# Reviewing substitutions in a minibinder against a Bacteroidota protein-glutamate methylesterase

Target sequence: MKSLPTLLVIGGSAGSLEVLMQLLPELKMDWPLAMIIVLHRKADSETLLSDLLSTKTCLCVKEAEEKDILLAGCIYVAPADYHLLIEPDGSLTLDASEKVHYSRPSIDVTFISAAEACGDRLYCLLLSGANMDGAEGLQIVHELGGFTAVQDPETAEASFMPKCAISTAKVDKVLNIREMIDFVRDLKE

Starting binder, 67 residues: SGYSEEERERQRRRLGLIVMIKLYRYRYNRLIEKIENGEDTEEVRKEAKEKLEKVKELEKELKEVEQ

This is the structural model for those sequences.
């Protein structure tokens, strides 16, 4: 039976863009997963995050749109002011419901949605950031069989987010920047 | 062809409610664990009741969406 591609969801806030700028160049054209990126951003940003990230990788990068389908080798960026949800058939939907942890998009919301849709075909990685968003979602990802990873707080510009996740969730791996790059690059379908 | 606009909107609401129910159930369960582990205070019990009431509200809304 054909199924959804294996999915990597990456979340972060303060300092996480710098990590992504180091990670994305290391991925080759044949990287076999789908990726979703959920970053908290200032409402007044002048540049689409997807445009910036697309300059750093050979993979397809786009801002997620209603009805997009998750495809291997493609990166989908959650737009500002919406929660990004994953339907069981692998299509994406945008939800303008209430903020979670003062954020829309919320990392928790997308982690939980991905876990519901993908089960154990899911990797979640939480990066540098300044609030607790993502920590509860990671524990739910673990409970539903997904793989949980967190940036080593000692390498994070803003360590609160990864520290909160480590204290809240069962985390399978804590990764410094080099380890994270190696880990993500070497993921298999 | 694909879903109608109304079906798409209904499924979006359904999906969002499922996610939020799971989040508030998790929060409720964590508070119950605190009580069982000896952190049984009026404040913890009040928070647990609030999370459970939120779950019930969301479940009622989900039932209406599924109708």
């Amino acid at each position: 039976m054909k199924s959804l591609p294996t999915l990597l969801v990456i979340g972060g806030s303060a300092g996480s863009l710098e990590v992504l700028m180091q990670l994305l160049p290391e991925l080759k054209m044949d990287w076999p997963l789908a990726m979703i990126i959920v970053l908290h951003r200032k409402a007044d940003s002048e540049t689409l995050l997807s445009d910036l990230l697309s300059t750093k990788t050979c993979l397809c990068v786009k801002e997620a749109e209603e009805k997009d389908i998750l495809l291997a080798g493609c990166i989908y960026v959650a737009p500002a002011d919406y929660h990004l949800l994953i339907e069981p058939d692998g299509s994406l939907t945008l939800d303008a419901s209430e903020k979670v942890h003062y954020s829309r998009p919320s990392i928790d919301v997308t982690f939980i949605s991905a876990a519901e849709a993908c089960g154990d075909r899911l990797y979640c990685l939480l990066l540098s950031g300044a609030n607790m968003d993502g920590a509860e979602g990671l524990q739910i990802v673990h409970e539903l069989g997904g793989f949980t990873a967190v940036q080593d707080p000692e390498t994070a510009e803003a360590s609160f987010m990864p520290k909160c996740a480590i204290s809240t969730a069962k985390v399978d791996k804590v990764l410094n920047i080099r380890e994270m790059i190696d880990f993500v690059r070497d993921l298999k379908e | 062809s694909g879903y109608s606009e109304e079906e798409r909107e209904r499924q979006r609401r359904r999906l969002g409610l499922i996610v939020m129910i799971k989040l508030y159930r998790y929060r409720y369960n964590r508070l119950i664990e605190k009580i069982e582990n000896g952190e049984d205070t009026e404040e913890v019990r009040k928070e647990a009741k609030e999370k459970l009431e939120k779950v019930k509200e969301l479940e009622k809304e989900l039932k209406e969406v599924e109708q």

The site on the methylesterase spans helices, strands and loops. Its helices offer a hydrophobic patch, including Val109, Ile112 and Ile140, bordered by Glu116 and Glu136. Alongside lie strand residues Leu85, Glu87 and Asp95, and loop residues Glu66, Lys67 and Val100. The binder meets this surface with its first helix.

All structures and outcomes here come from computational predictions, not measurements. Every substitution is in the binder, and each round is compared with the working design, the best one so far.

## Round 1: p.Val19Leu

Binder Val19 sits mid-helix against target Val109, Ile112 and Ser113. For the leucine variant, predicted affinity declines sharply, and no reliable pose emerges. Leucine is also hydrophobic but reaches farther, which suggests there is little spare room here.

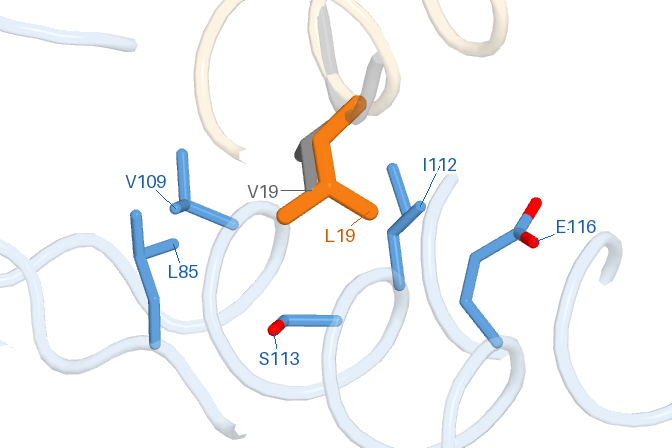
p.Val19Leu overlaid on the earlier pose near Val109, Ile112 and Ser113, with the old side chain gray, the new one orange and target residues blue. In every panel, a dashed line is a polar contact in that particular model; the discussion ignores those that don't recur across predictions.

## Round 2: p.Val19Lys/p.Tyr26Phe

Val19 changes together with Tyr26, which lies two turns along against target Glu136, Gln139 and Ile140. This mutant should bind much less avidly than the working design, and its placement is uncertain. A long, charged lysine plausibly suits the hydrophobic patch poorly, though the pair is not separated.

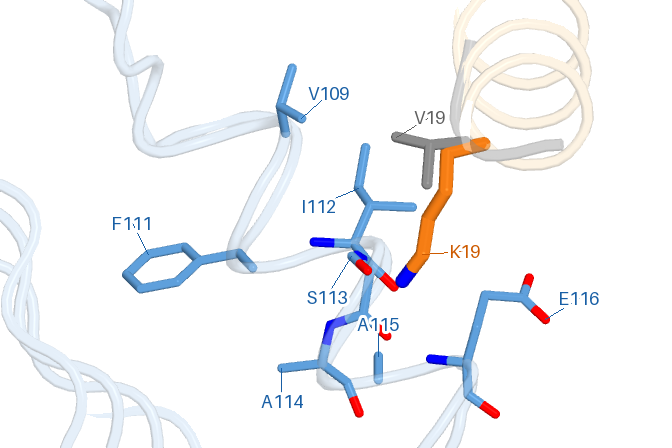
p.Val19Lys overlaid on the earlier pose near target Val109, Ile112 and Ser113.

## Round 3: p.Lys22Arg/p.Tyr26Phe

Binder Lys22 rests on target Ile112 and Ile140 and forms a salt bridge with Glu116, while Tyr26 lies beside Glu136, Gln139 and Ile140. The variant's predicted affinity increases greatly, and it becomes the working design.

Arg22 keeps the lysine's contacts and reaches target Leu144. Phe26 keeps the tyrosine's and adds target Thr168, whose backbone also accepts a new hydrogen bond from binder Arg30. Arginine's broader tip and the loss of the ring hydroxyl may allow closer packing, but neither can be credited alone.

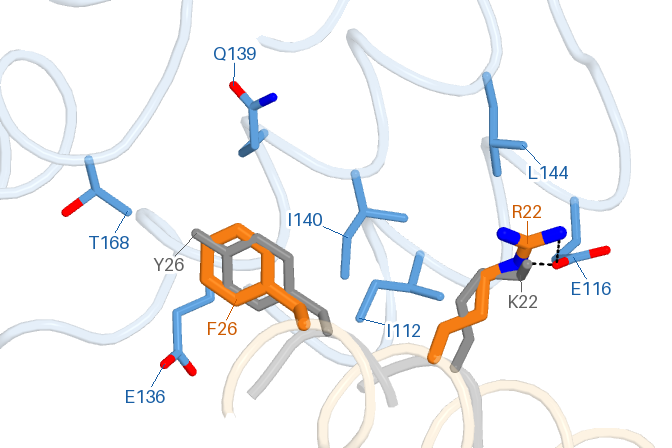
p.Lys22Arg/p.Tyr26Phe with target Ile112, Glu116, Ile140, Leu144 and Thr168.

## Round 4: p.Arg8Asp/p.Leu23Lys

In the working design, Arg8 touches target Lys67 and pairs with Glu87, and Leu23 covers target Ile112 and Glu136. This variant is predicted to be a far weaker binder, with no dependable pose. Aspartate may repel Glu87, while lysine puts a charge where leucine covered hydrophobic surface.

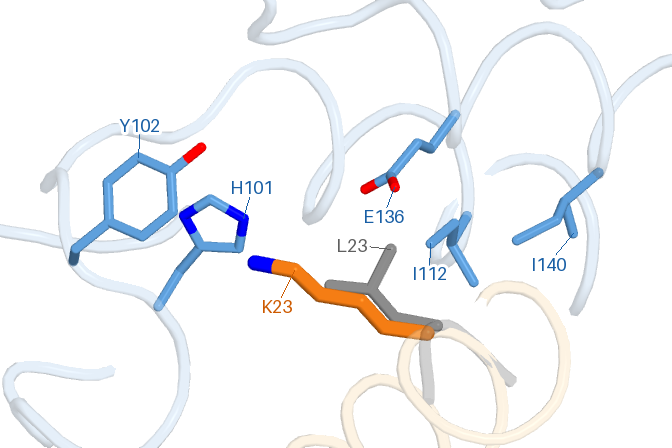
p.Leu23Lys overlaid on the earlier pose near target His101, Ile112 and Glu136.

## Round 5: p.Arg12Gln/p.Val19Leu/p.Phe26Gln

Binder Arg12 forms a salt bridge with target Glu66, hydrogen-bonds to Thr93 and the Leu94 backbone, and touches Asp95. Val19 and Phe26 rest on the target's helices. For this variant, modelled affinity declines.

The binder docks differently: Gln12 meets the backbone of target Thr168, Leu19 touches Asp108, Ile112 and Glu136, and Gln26 lies on Leu85. Altering three anchors probably removes what held the original orientation.

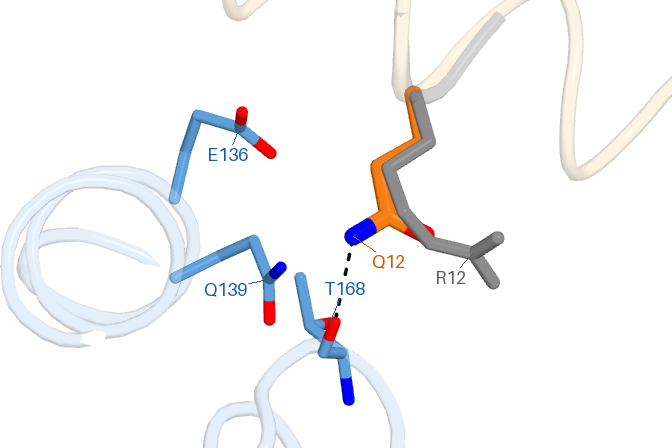
p.Arg12Gln with target Glu136, Gln139 and Thr168, the old binder overlaid on the new pose.

## Round 6: p.Arg8Met/p.Gly16Val

Arg8 pairs with target Glu87, while Gly16 only grazes target Leu85. The mutant should bind much less avidly than the working design.

Met8 still touches target Lys67 but cannot form the salt bridge, and Val16 reaches Asp95. Binder Arg27 gains a hydrogen bond to target His101, while Arg12 and Arg30 lose theirs to Thr93 and Thr168. The lost charge or valine's branching close to the backbone could be responsible.

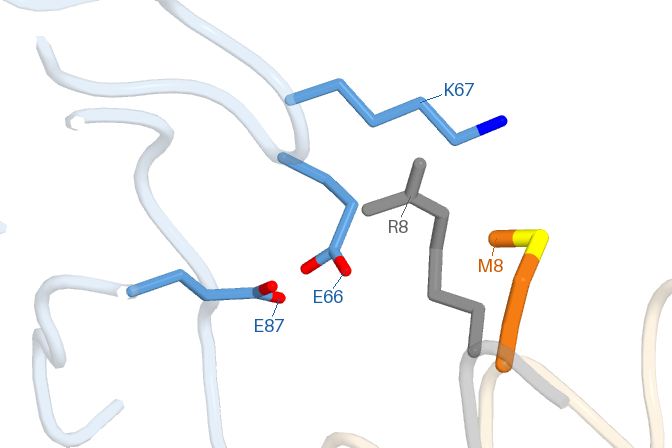
p.Arg8Met with target Glu66, Lys67 and Glu87.

## Round 7: p.Val19Met/p.Arg27Asn

Val19 occupies the hydrophobic patch, and Arg27 forms a salt bridge with target Glu136. The variant's computed affinity decreases steeply, and the prediction settles on no trustworthy pose. Methionine may crowd the patch, while short, neutral asparagine cannot replace the ion pair.

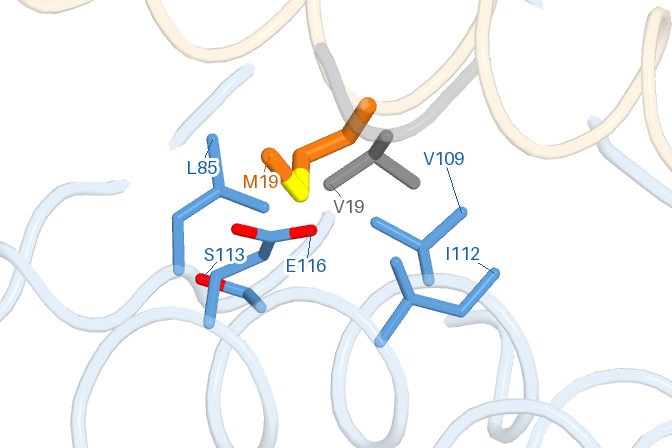
p.Val19Met with target Leu85, Val109, Ile112 and Ser113.

## Round 8: p.Arg22Met/p.Leu23His

Arg22 pairs with target Glu116 and shares target Ile112 with Leu23. This variant is a much weaker binder in the prediction, without a well-defined placement. Methionine gives up the charge and histidine is more polar than leucine, so both contacts probably suffer.

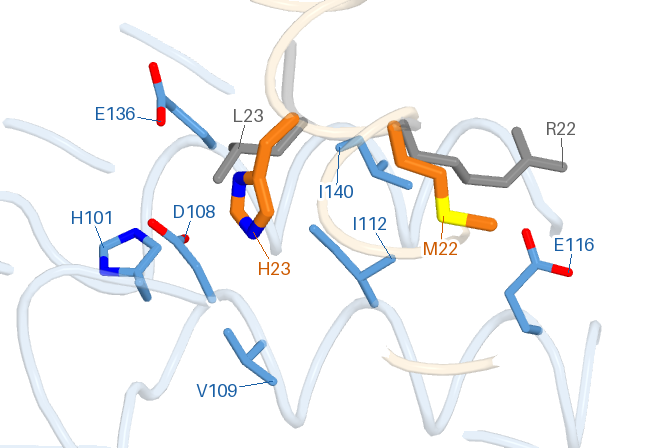
p.Arg22Met/p.Leu23His overlaid on the earlier pose near target Ile112, Glu116 and Glu136.

## Round 9: p.Arg8Ile/p.Arg12Val

These arginines, one turn apart, pair with target Glu87 and Glu66 respectively. For the double variant, expected affinity falls sharply and docking is unresolved. Branched hydrocarbons offer neither salt bridges nor side-chain hydrogen bonds, a likely mismatch with this acidic edge.

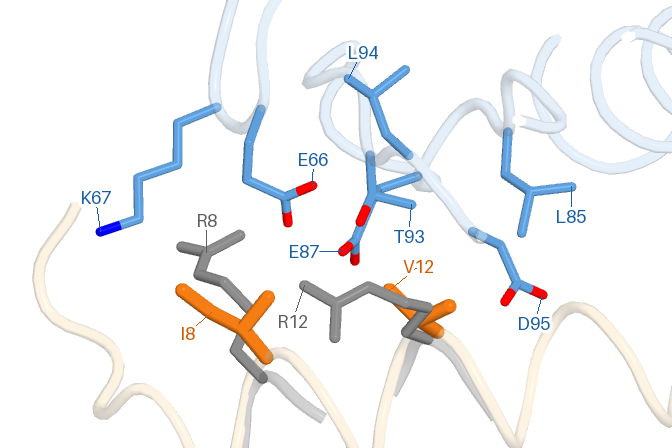
p.Arg8Ile/p.Arg12Val overlaid on the earlier pose near target Glu66, Glu87 and Thr93.

## Round 10: p.Val19Ala

Val19 contacts target Val109, Ile112 and Ser113. The alanine mutant should bind less avidly than the working design.

Of those partners, Ala19 keeps only Ile112, and neighboring binder Met20 loses target Val100. Alanine seems to underfill a space that leucine overfills.

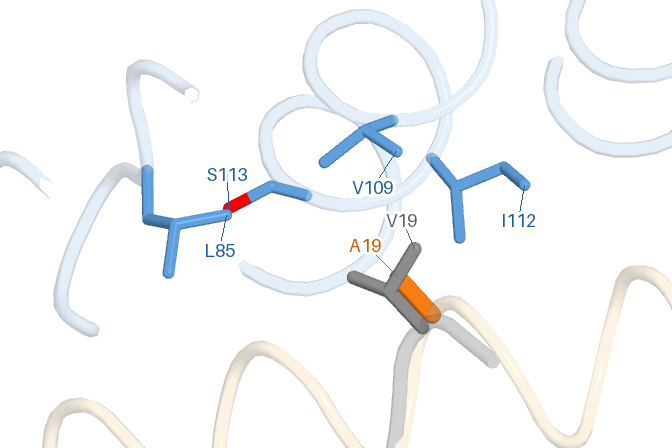
p.Val19Ala with target Val109, Ile112 and Ser113.

## Round 11: p.Met20Ala/p.Arg22Lys/p.Leu23Gln

Met20 touches target Val100, while Arg22 and Leu23 both cover target Ile112. The variant's predicted affinity decreases greatly.

The pose changes, leaving Ala20 without a stable partner. Lys22 moves to target His83, Asp95, Ser97 and Glu98, and Gln23 to Leu85 and Ser113. The new polar contacts apparently fail to compensate for the lost hydrophobic packing.

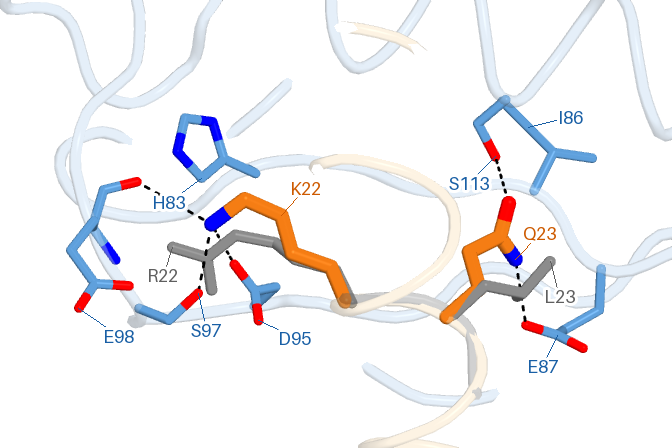
p.Arg22Lys/p.Leu23Gln with target His83, Asp95 and Ser113, the old binder overlaid on the new pose.

## Round 12: p.Leu15Phe

Binder Leu15 rests on Leu85 and Glu87 in a target strand. The phenylalanine variant is modelled as a far weaker binder.

The ring leaves Leu85 and touches target Ile86, Glu87, Pro88 and Ser113. Binder Lys54 gains a salt bridge with target Glu98, but Arg12 loses its hydrogen bond to Thr93 and Ile18 loses Glu116. The extra bulk probably unseats the helix.

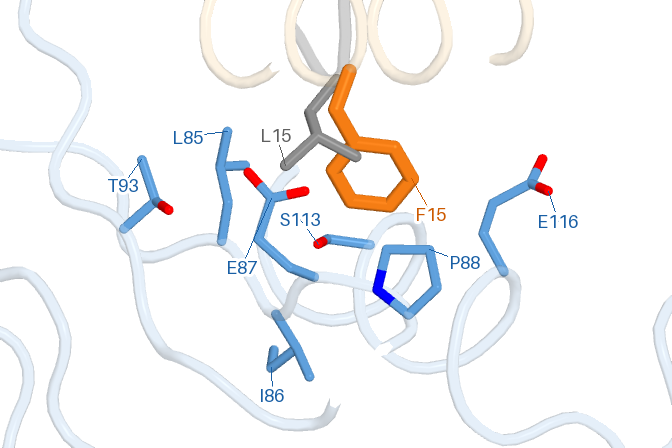
p.Leu15Phe with target Leu85, Ile86, Glu87, Pro88 and Ser113.

## Round 13: p.Gln11Met/p.Val19Ile

Gln11 at most brushes target Glu87, and Val19 sits on the hydrophobic patch. For this variant, predicted affinity declines.

Met11 remains marginal, and Ile19 adds target Leu85 to valine's contacts. However, binder Arg8 loses its salt bridge with Glu87, and Ile18 separates from Glu116. Even one extra carbon at position 19 may shift the helix, although Met11 could contribute.

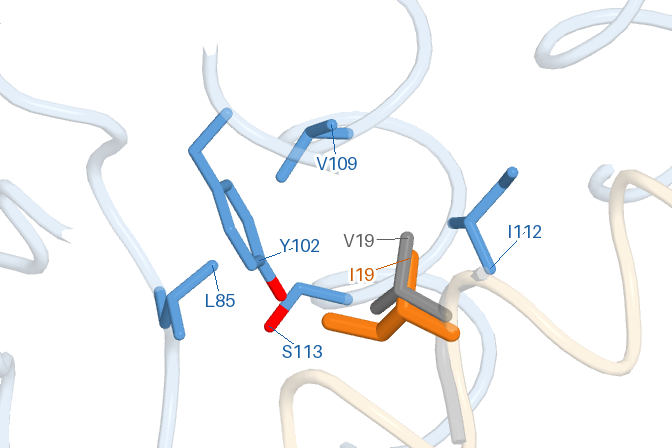
p.Val19Ile with target Leu85, Val109, Ile112 and Ser113.

## Round 14: p.Val19Leu/p.Phe26Lys/p.Arg30Gln

Besides Val19, this round replaces Phe26, which packs beside target Ile140 and Thr168, and Arg30, which hydrogen-bonds to the Thr168 backbone. The mutant should bind far less avidly, and no convincing pose is found. Leu19 could suffice to explain this, given round 1, so little can be inferred about the other two.

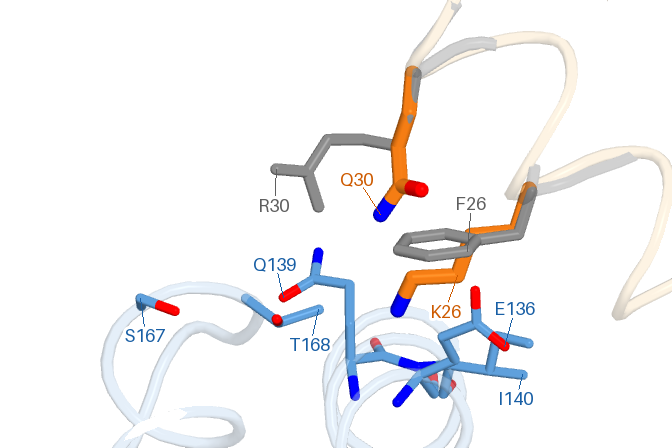
p.Phe26Lys/p.Arg30Gln overlaid on the earlier pose near target Gln139, Ile140 and Thr168.

## Round 15: p.Arg30Gln

Arg30, at the edge of the interface, donates a hydrogen bond to the backbone of target Thr168. The variant's computed affinity increases, and Gln30 is carried into the working design.

Glutamine makes no lasting target contact, so the contacts do not explain the gain. The hydrogen bond appears dispensable.

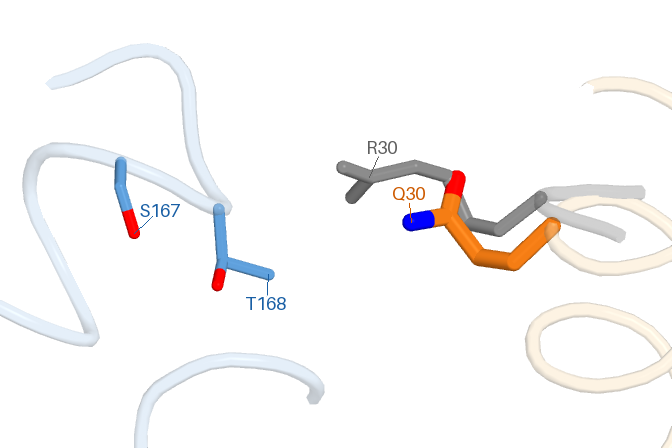
p.Arg30Gln with target Ser167 and Thr168.

## Round 16: p.Gln11His/p.Gly16Phe/p.Leu31Ala

Neither Gln11 nor Leu31 holds a consistent target contact, and Gly16 only skims target Leu85 and Asp95. This variant is predicted to be a stronger binder and becomes the working design.

His11 hydrogen-bonds to target Glu87, Phe16 spreads across target His83, Asp95, Ser97, Glu98, Val100 and Val109, and Ala31 stays off the interface. Binder Arg13 gains a hydrogen bond to target Ser97 and a salt bridge with Glu98. Leu15 trades target Leu85 for Thr93, Arg8 stops packing against Lys67, and Arg12 releases the Leu94 backbone.

The ring plausibly fills space that glycine leaves empty, which valine in round 6 may be too short to span. No substitution here is tested alone, so the credit remains shared.

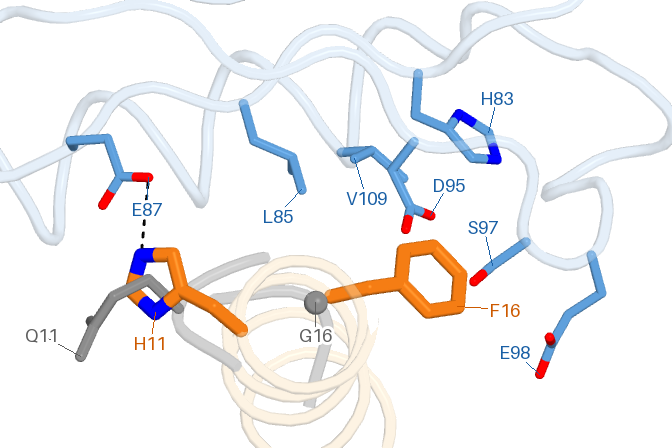
p.Gly16Phe/p.Gln11His with target His83, Glu87, Asp95, Ser97, Glu98 and Val109.

## The resulting design

The best design overall carries p.Gln11His/p.Gly16Phe/p.Lys22Arg/p.Tyr26Phe/p.Arg30Gln/p.Leu31Ala. Its interface is confidently modelled, and its predicted binding is far stronger than the starting binder's.

Final sequence: SGYSEEERERHRRRLFLIVMIRLYRFRYNQAIEKIENGEDTEEVRKEAKEKLEKVKELEKELKEVEQ

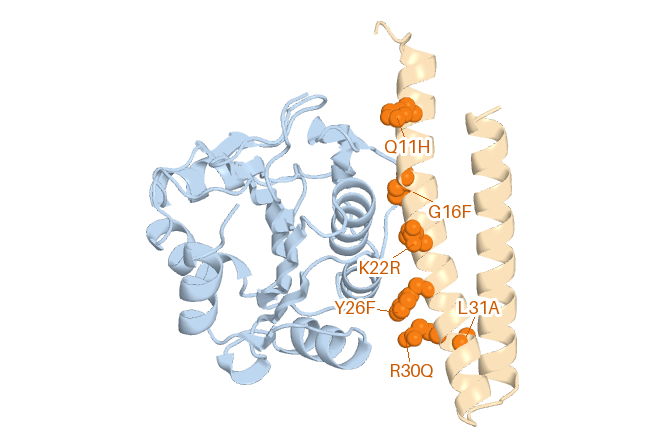
The final complex, with the target pale blue, the binder pale orange and side chains that differ from the start as orange spheres.

## What this target wants from a binder

The predictions favor a helix with a closely fitted hydrophobic center. Binder Val19 suits target Val109, Ile112 and Ser113, and every variant replacing it fares worse. Around it, the favored design keeps Leu15, Met20 and Leu23, with phenylalanines at 16, by the target's Val100 loop, and at 26, by Ile140.

The surrounding target glutamates favor positive or hydrogen-bonding partners: Arg12 for Glu66, His11 for Glu87, Arg13 for Glu98, Arg22 for Glu116 and Arg27 for Glu136. Position 30 needs no target contact. Binder Arg8 ends up near the like charge of target Lys67, yet every variant replacing it, always alongside another substitution, is predicted to bind much more weakly.

The predictions argue against resizing position 19 or placing phenylalanine at 15. Less certainly, because these changes come in combinations, they also disfavor polar residues at 23 and removing the charges that face the acidic rim.